Student: The target is a YcnI-like domain-containing protein from Lichtheimiaceae: MVSTTRRTGSLFALLGFMALATEAHVTFTTDETLPGVQLNTSLAVGHGCDGSPTVSLAVSVPENVTTVEPQEIPGWNLTLTHRNGNSGPISNFTWVGGPLDPASYQAFGVLIDVPNVDVSQNNVTLYFPTVQSCQNGTNQWVFQGAEADAEAANQDPAPALIITSTPKNASEESGHGNDHASGDDQSGAQQLFGLSAALVASAFGAAYQFLL

The starting binder is a 125-residue nanobody: QVQLVESGGGSVQAGGSLRLSCAASGRTDIIYFIAWFRQAPGKERENVAVITWDSGTTYYAESVKGRFTISRDNAKNTVYLQMNSLKPEDTAVYYCAAQPDIGKKSSDEGYGMYWGQGTQVTVSS

Computed backbone of the complex, before any changes:
């Protein structure tokens, strides 16, 4: 009985179908973290490119992140590029394969060594520009900045990590007590980007089963 | 921008071999990797092999491991797919695709994959 626009009064059942649009953004499943820790998170993908299946997720690593460990995923080939040839930190990593059906969900796991930056006065946001390539079409999640600025520029926001002294669900960042609350941690990043009702996921949320 | 042209498709009996070529031109300096995909009738397009542009590291789908080999000729900016021990299930349109390196700063370059137009491979039993 979800179902329909009716119950939500709303466009919710329409947005339940179109909640695919609100959950279309590629975002981190845990998007707030302490400085100087190894964060275990994932990039959440669930909508394809206008209904076309995803075949590649290419991620750019910001220069102040020196270590990432993207996870191997059955059905996907993982490729890495290093800064300055093979001797530098990873600059890009890409999962190629699938295809991932636009109605299906995939979390693409990655361990990230979060830089030990000073967040005593202000949070620091890291952006991981991401290109989602589909059999037909591409979504470029590459805008680095506040959500309102992305909207003003008519661009899509890059997945973001917020480095903060008070991360939402801090116990989950220790990596061991997270089994219950992991689903909620996406809220923070989505609020930062504002436009993504998808980022709300999701209250989240979200349609592709971020019901949280 | 990057342009890709596939060639070398055709018909062959089961157990035979074909070699596909993917010639890259234009901004080849921004290429991160080249991949071969295939799309069989009634199926979705699937990746079969990948080669990184600078390091030459290769990856293969399980269904083609040991039968297909991806390689690059640096002098010709061309990537090859050597397909041996072909089976009727390998019948498909084969596409090469290039992924640009997002980390290379260029304000005017698109970051999505560039696709060739495809070449037909038909394996008869």
């Amino acid at each position: 009985m979800v179902s329909t626009t009716r119950r939500t009064g709303s466009l919710f059942a329409l947005l339940g179908f179109m909640a695919l649009a609100t959950e279309a953004h590629v975002t981190f499943t845990t998007d707030e973290t302490l400085p100087g820790v190894q964060l275990n998170t994932s990039l959440a993908v669930g909508h394809g490119c206008d209904g076309s299946p995803t075949v590649s997720l290419a991620v750019s690593v910001p220069e102040n992140v020196t270590t990432v460990e993207p996870q191997e995923i059955p059905g996907w080939n993982l490729t890495l590029t290093h800064r300055n040839g093979n001797s530098g930190p990873i600059s890009n990593f890409t999962w190629v394969g699938g295809p991932l059906d636009p109605a299906s969900y995939q979390a693409f796991g990655v361990l990230i060594d979060v830089p030990n930056v000073d967040v005593s006065q202000n949070n620091v946001t890291l952006y991981f520009p991401t290109v989602q390539s589909c059999q037909n079409g591409t979504n470029q999640w590459v805008f680095q900045g506040a959500e309102a600025d992305a909207e003003a520029a008519n661009q899509d926001p890059a997945p973001a990590l917020i480095i903060t002294s008070t991360p939402k669900n801090a116990s989950e960042e220790s990596g061991h007590g997270n089994d219950h609350a992991s689903g909620d941690d996406q809220s923070g990043a989505q609020q930062l980007f504002g436009l993504s009702a998808a980022l709300v996921a999701s209250a989240f949320g979200a349609a592709y089963q971020f019901l949280l | 921008q990057v342009q890709l042209v596939e060639s070398g498709g055709g018909s062959v009996q089961a157990g035979g071999s074909l070699r596909l070529s993917c010639a890259a031109s234009g901004r080849t300096d921004i290429i991160y990797f080249i991949a071969w995909f295939r799309q069989a009738p009634g199926k979705e397009r699937e990746n079969v092999a990948v080669i990184t542009w600078d390091s030459g590291t290769t990856y293969y789908a399980e269904s083609v491991k040991g039968r297909f080999t991806i390689s690059r000729d640096n002098a010709k900016n061309t990537v090859y797919l050597q397909m041996n021990s072909l089976k009727p299930e390998d019948t498909a349109v084969y596409y090469c695709a290039a992924q640009p390196d997002i980390g290379k700063k260029s304000s005017d370059e698109g970051y999505g994959m560039y696709w060739g137009q495809g070449t037909q491979v038909t394996v008869s039993s």

Where do they meet?

Tutor: Every structure and binding outcome here is computed, and none is measured. Numbering runs sequentially along each chain, without an antibody scheme.

The site is mostly strands, rich in valine, serine and threonine. The binder's CDR1 and CDR2 loops cover target residues N77 to T81, along with N92, T94 and V96. CDR3 lies across target S56, A58, S60, V131, S133, Q140 and V142. The framework joins in too, reaching target V55, N77, V96, P99 and Q135.

Student: Does the M113L mutant bind better or worse than the start?

Tutor: Better; predicted binding improves. In CDR3, M113 rests against target S56 and S133. Leucine keeps both contacts and adds a backbone hydrogen bond to S133, while binder Y32 gains one to the backbone of target L80. The branched, less flexible side chain may seat the loop more firmly. This mutant becomes the working design, the base for further changes.

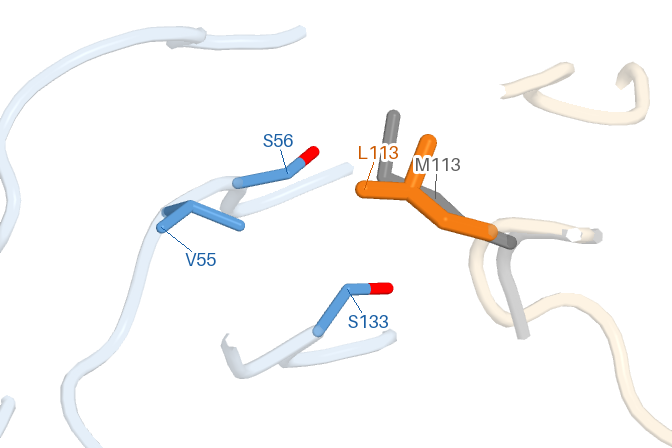
M113L beside target V55, S56 and S133, with the old side chain gray, the new one orange and target residues blue. Dashes in these pictures mark polar contacts in a single prediction; a bond that most other predictions lack is treated as absent in the text.

Student: Is Q99E together with K104G favourable for binding?

Tutor: No, it is predicted to be strongly unfavourable. In the working design's CDR3, Q99 hydrogen-bonds to target S56, and K104 has no lasting target contact. The mutant cannot be placed reliably on the target. A partly buried charge or a loop loosened by glycine could be responsible, but the two effects cannot be separated. Neither change is kept.

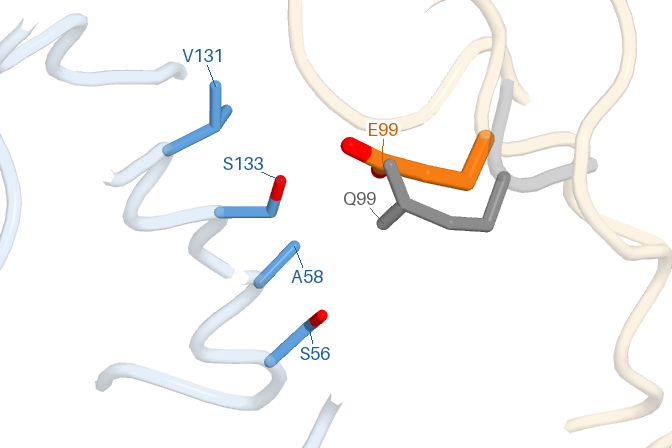
Q99E with target S56, A58, V131 and S133.

Student: How would you categorise Y111H: affinity-enhancing, affinity-reducing or affinity-neutral?

Tutor: Affinity-reducing, by a large predicted margin. Y111 in CDR3 lies against target V131, and its backbone hydrogen-bonds to target Q140. With histidine, no dependable complex emerges. A smaller, more polar ring probably covers the valine poorly, and tyrosine stays.

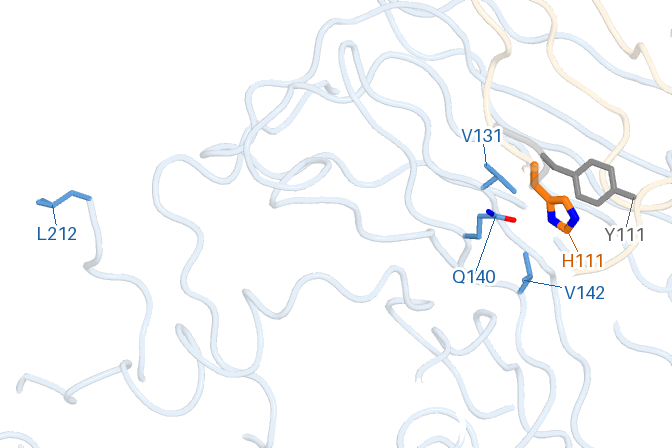
Y111H with target V131, Q140 and V142.

Student: Does G103S bind better or worse than the working design?

Tutor: Neither; predicted binding is about the same. G103 in CDR3 only grazes target N92, and serine finds no steady partner. Binder Y32 also loses hydrogen bonds to target T79 and the L80 backbone, at no evident cost. A small side chain seems tolerable, but the working design keeps glycine.

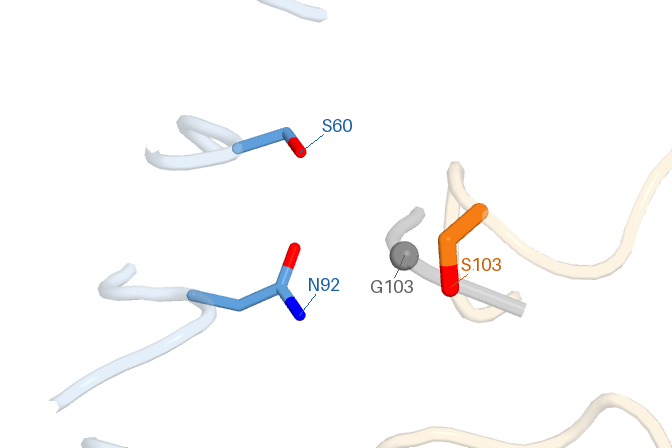
G103S near target S60 and N92.

Student: Would I102P be a favourable change?

Tutor: No, highly unfavourable in the prediction. I102 in CDR3 nestles among target A58, V59, S60 and V131, and the proline mutant has no convincing placement. Proline reaches less far and restricts the backbone, so it could spoil both packing and loop shape. It is dropped.

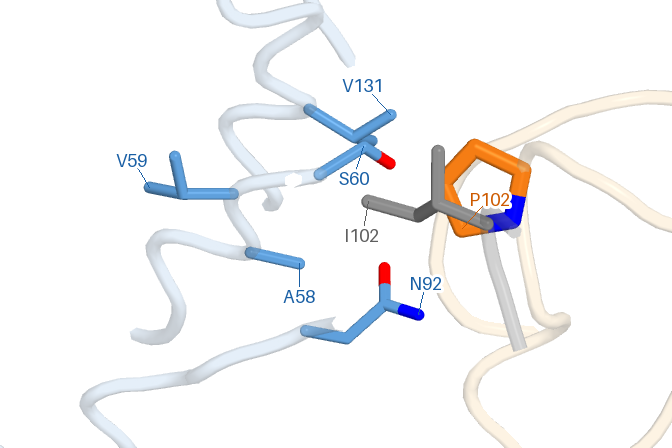
I102P with target A58, V59, S60 and V131.

Student: Which affinity category fits I102S?

Tutor: Sharply affinity-reducing, as modelled. Isoleucine's packing again gives way to an uncertain complex. Serine lacks proline's backbone restriction, so the simplest shared explanation is that this largely nonpolar patch needs a substantial hydrophobic side chain. I102 remains.

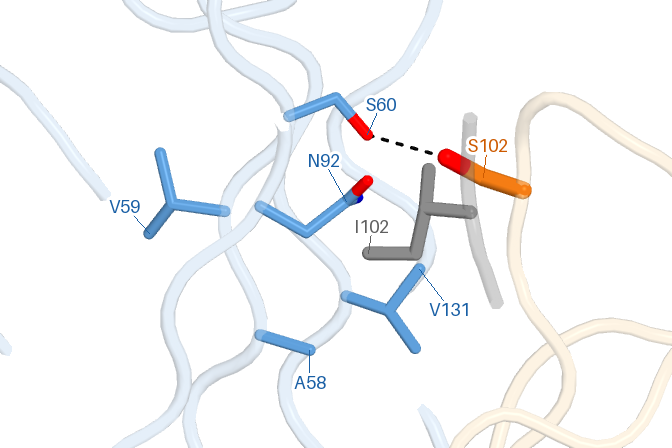
I102S with target A58, V59, S60 and V131.

Student: Is binding better or worse with G112N?

Tutor: Much worse; predicted binding drops steeply. G112 in CDR3 skims target V131, S133 and T138, whereas the asparagine mutant has no well-defined position. There may be no room for a side chain, or the loop may need a backbone shape that suits glycine. The working design stands.

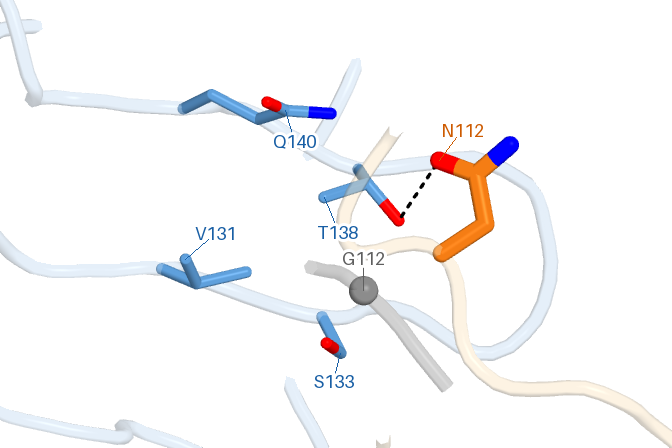
G112N near target V131, S133, T138 and Q140.

Student: Is the pair Y32D and F33N favourable?

Tutor: Yes, predicted to be strongly favourable. In CDR1, Y32 spreads over target T79, L80 and T81, hydrogen-bonding along that strand, while F33 covers target T94 and V96. Afterwards, D32 simply hydrogen-bonds to target T81, and N33 brushes T79, T94 and V96.

Elsewhere, binder V50, Q99 and I102 gain packing against target T79, A58 and P129, respectively. Shedding bulky rings may let the rest of the binder settle closer, though this mutant cannot assign credit to either change. Both enter the working design.

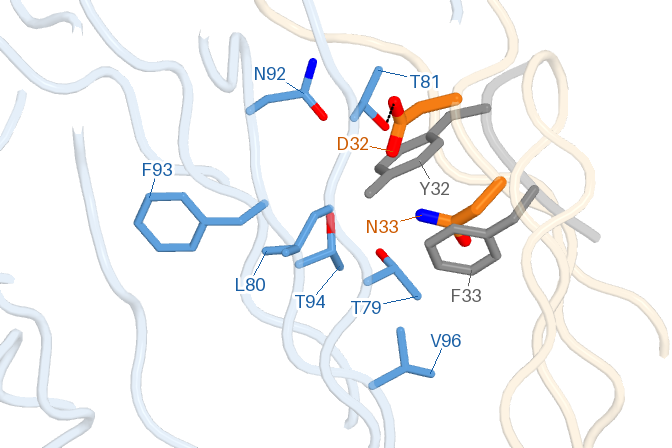
Y32D and F33N with target T79, L80, T81, T94 and V96.

Student: How would you categorise D32Y, with N33 left in place?

Tutor: Heavily affinity-reducing, by prediction. D32 hydrogen-bonds to target T81, and restoring tyrosine leaves no trustworthy arrangement. Aspartate therefore matters alongside N33, perhaps because a short polar group fits this strand better. Whether N33 itself helps remains open. D32 stays.

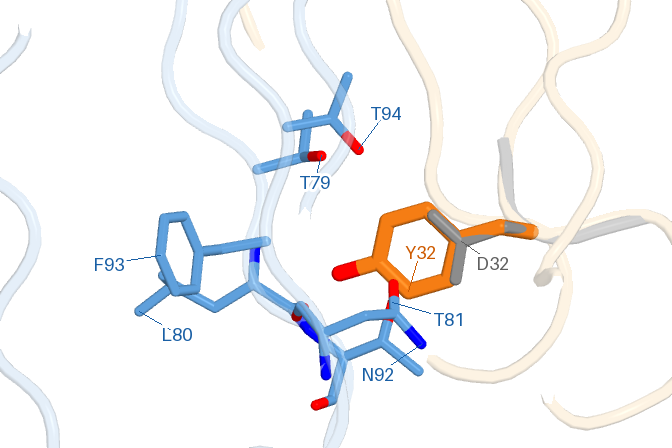
D32Y laid onto the earlier design's pose, near target T79, L80 and T81.

Student: Does the G110T mutant bind the target better or worse than the working design?

Tutor: Neither; computed binding is much the same. Glycine and threonine both make only glancing contact with target Q140 from this CDR3 position. Binder E109 gains a backbone hydrogen bond to that glutamine, while V50 loses packing against target T79 and I102 against target P129. These shifts may cancel, and the change is not kept.

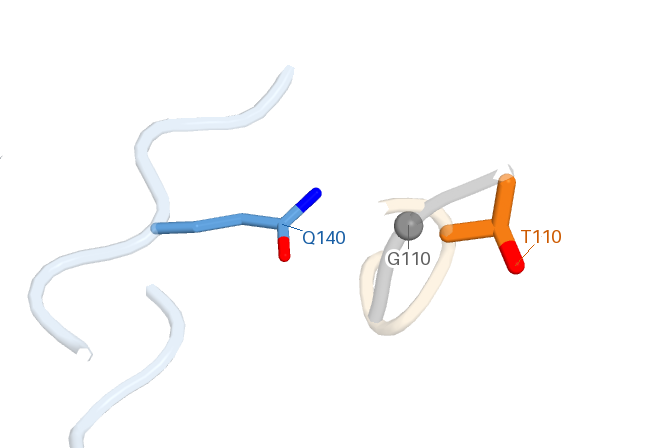
G110T beside target Q140.

Student: Is Y59L a favourable change?

Tutor: Yes, very favourable in the prediction. Y59 in CDR2 lies along target N77, L78 and T79 and hydrogen-bonds to the L78 backbone. Leucine retains only the packing against N77 and L78, and binder V50 loses contact with target V96. These losses do not explain the gain, although a compact aliphatic side chain may fit with less strain. L59 joins the working design.

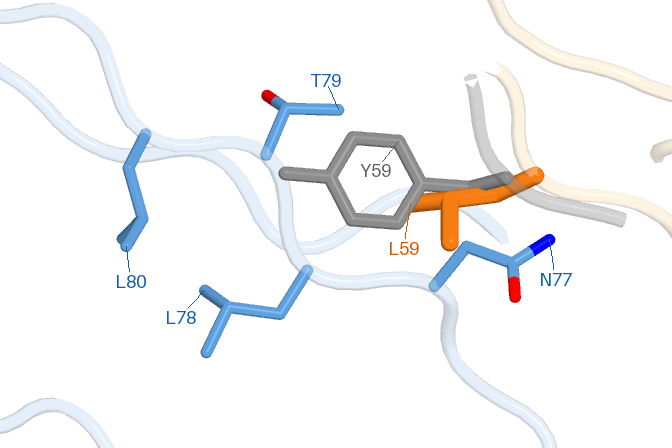
Y59L with target N77, L78, T79 and L80.

Student: Is D101Q affinity-enhancing, reducing or neutral?

Tutor: Affinity-neutral, as computed. D101 in CDR3 hydrogen-bonds to target N92, whereas glutamine makes no persistent contact. Binder Y111 also loses packing against target Q140 and V142. The hydrogen bond may be worth little because water can replace it. The working design retains D101.

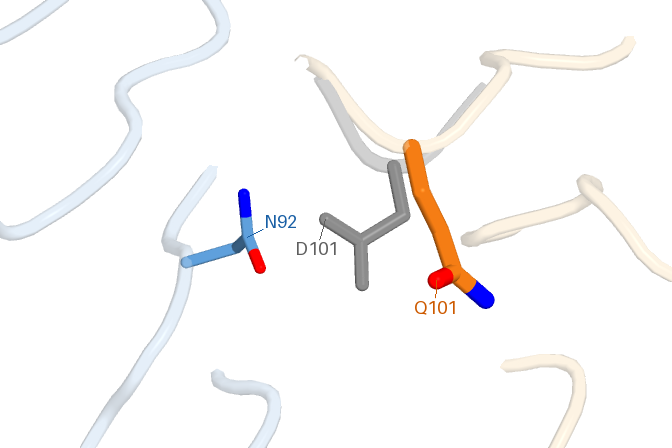
D101Q beside target N92.

Student: Does T52L with L113F bind better or worse?

Tutor: Far worse; predicted binding falls. At position 52 in CDR2, both threonine and leucine contact target T79. F113 keeps leucine's contacts with target S56 and S133, including the backbone hydrogen bond, and also reaches target V55. Binder E44 gains a hydrogen bond to target Q135, L59 picks up target T79, and V50 trades target T79 for V96.

The added contacts do not account for the drop. Crowding by larger side chains is possible, but neither change can be singled out, and both are left behind.

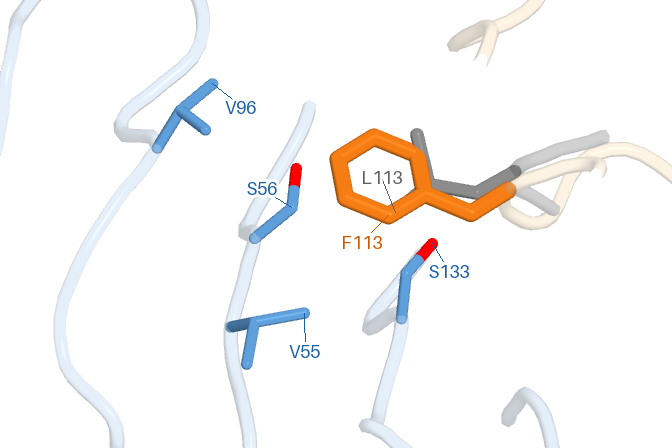
L113F with target V55, S56, V96 and S133.

Student: Would D32N be favourable?

Tutor: No, it is predicted to be unfavourable. Asparagine preserves aspartate's hydrogen bond to target T81 and adds packing there, so the contacts offer no clear cause. Since the two are similar in size, the result suggests a preference for the carboxylate, through its charge or its strength as an acceptor. D32 is retained.

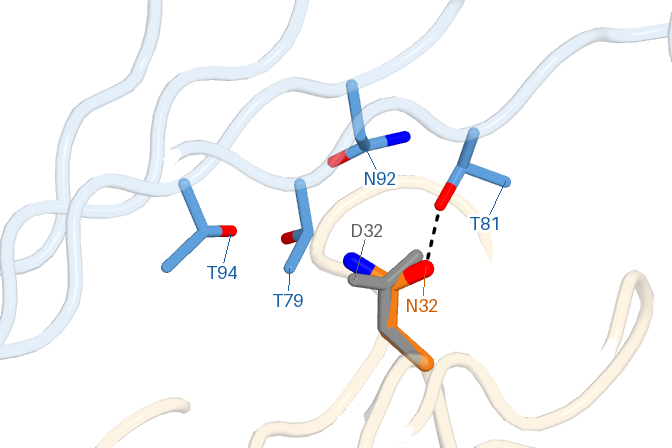
D32N with target T79, T81, N92 and T94.

Student: What is the affinity category for G103R?

Tutor: Strongly affinity-reducing, in the prediction. G103 now lightly touches target S60, and with arginine the binder has no reliable placement. Given that serine is tolerated in an earlier working design, bulk or charge is a likelier problem than a strict need for glycine. The change is set aside.

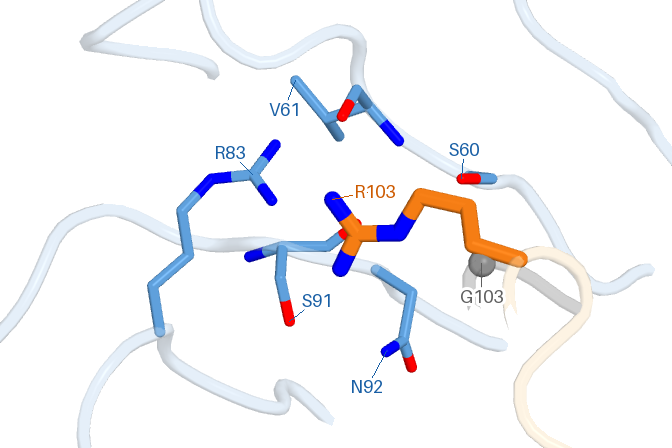
G103R laid onto the earlier design's pose, near target S60, R83 and N92.

Student: Is binding better or worse with D32N and G103L together?

Tutor: Much worse; modelled binding drops. The working design has D32 bonded to target T81 and G103 just reaching target S60, while the mutant's arrangement is unresolved. D32N alone costs less, so leucine probably adds harm. As leucine is uncharged, that points to limited room at position 103. Neither change carries forward.

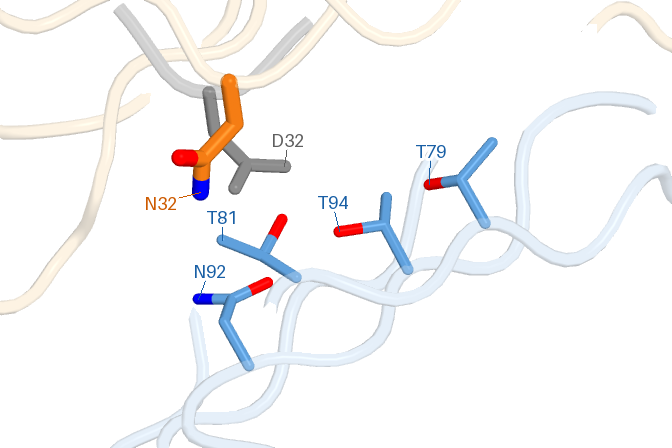
D32N shown among target T79, T81, N92 and T94.

Student: Does G112F count as favourable?

Tutor: No, it is computed to be very unfavourable. G112 sits lightly against target V131, S133, T138 and Q140, and phenylalanine yields no credible complex. Both polar asparagine and this nonpolar ring fare badly, suggesting that space or backbone geometry matters more than polarity. Glycine stays.

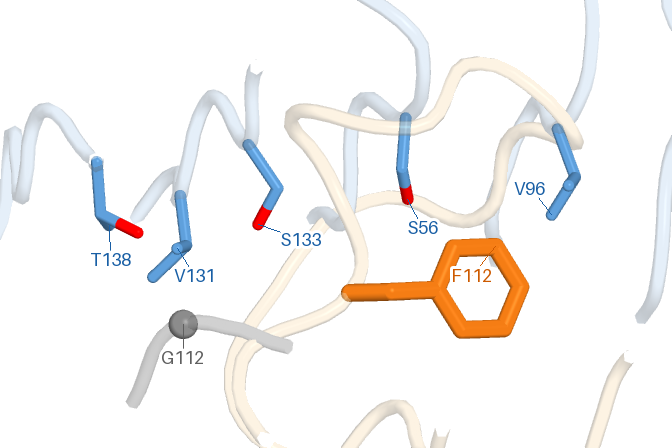
G112F laid onto the earlier design's pose, near target V131, S133 and T138.

Student: How would you categorise Y111L?

Tutor: Affinity-neutral, by prediction. Y111 rests against target V131, Q140 and V142. Leucine gives up V142 but keeps the other contacts and the backbone hydrogen bond to Q140. Set beside histidine, this suggests that hydrophobic cover matters more than an aromatic ring. The working design keeps tyrosine.

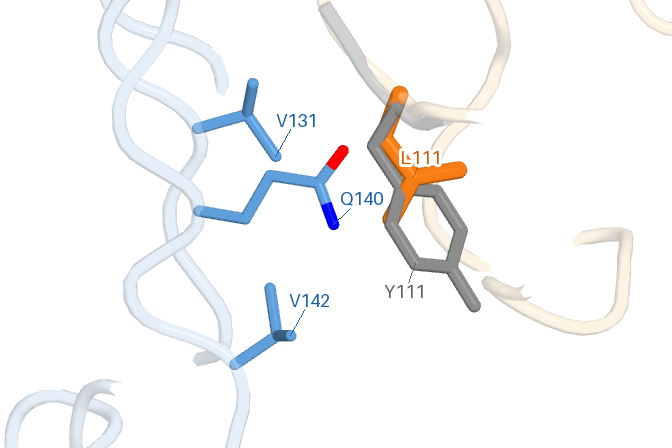
Y111L with target V131, Q140 and V142.

Student: Which design ranks highest overall?

Tutor: The one carrying Y32D, F33N, Y59L and M113L. It is predicted to bind far better than the start, with a confidently modelled interface.

Its sequence is: QVQLVESGGGSVQAGGSLRLSCAASGRTDIIDNIAWFRQAPGKERENVAVITWDSGTTLYAESVKGRFTISRDNAKNTVYLQMNSLKPEDTAVYYCAAQPDIGKKSSDEGYGLYWGQGTQVTVSS

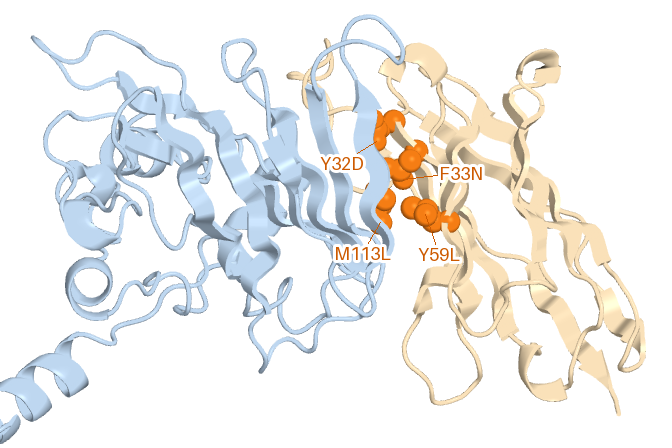
The whole final complex, with the target pale blue, the binder pale orange and side chains that differ from the start as orange spheres.

Student: What does this target want from a binder?

Tutor: The predictions favour moderately sized hydrophobic side chains against its strands: I102 on the patch around target A58 and V131, L113 on target S56 and S133, and L59 on target N77 and L78. Binder position 111 accepts tyrosine or leucine over target V131. In CDR1, they favour aspartate at 32, hydrogen-bonded to target T81 and accompanied by N33.

Backbone hydrogen bonds from binder 111 and 113 reach target Q140 and S133. Framework residues F37, E44, R45, N47 and W115 extend the interface, though no mutant tests their preferences. Positions 101 and 110 appear to allow some latitude.

The predictions favour keeping glycine at 112 and a small residue at 103. They argue against proline or serine at 102, histidine at 111, and the pairs Q99E with K104G and T52L with L113F. On this surface, side chains that fit the available space appear to matter more than extra contacts.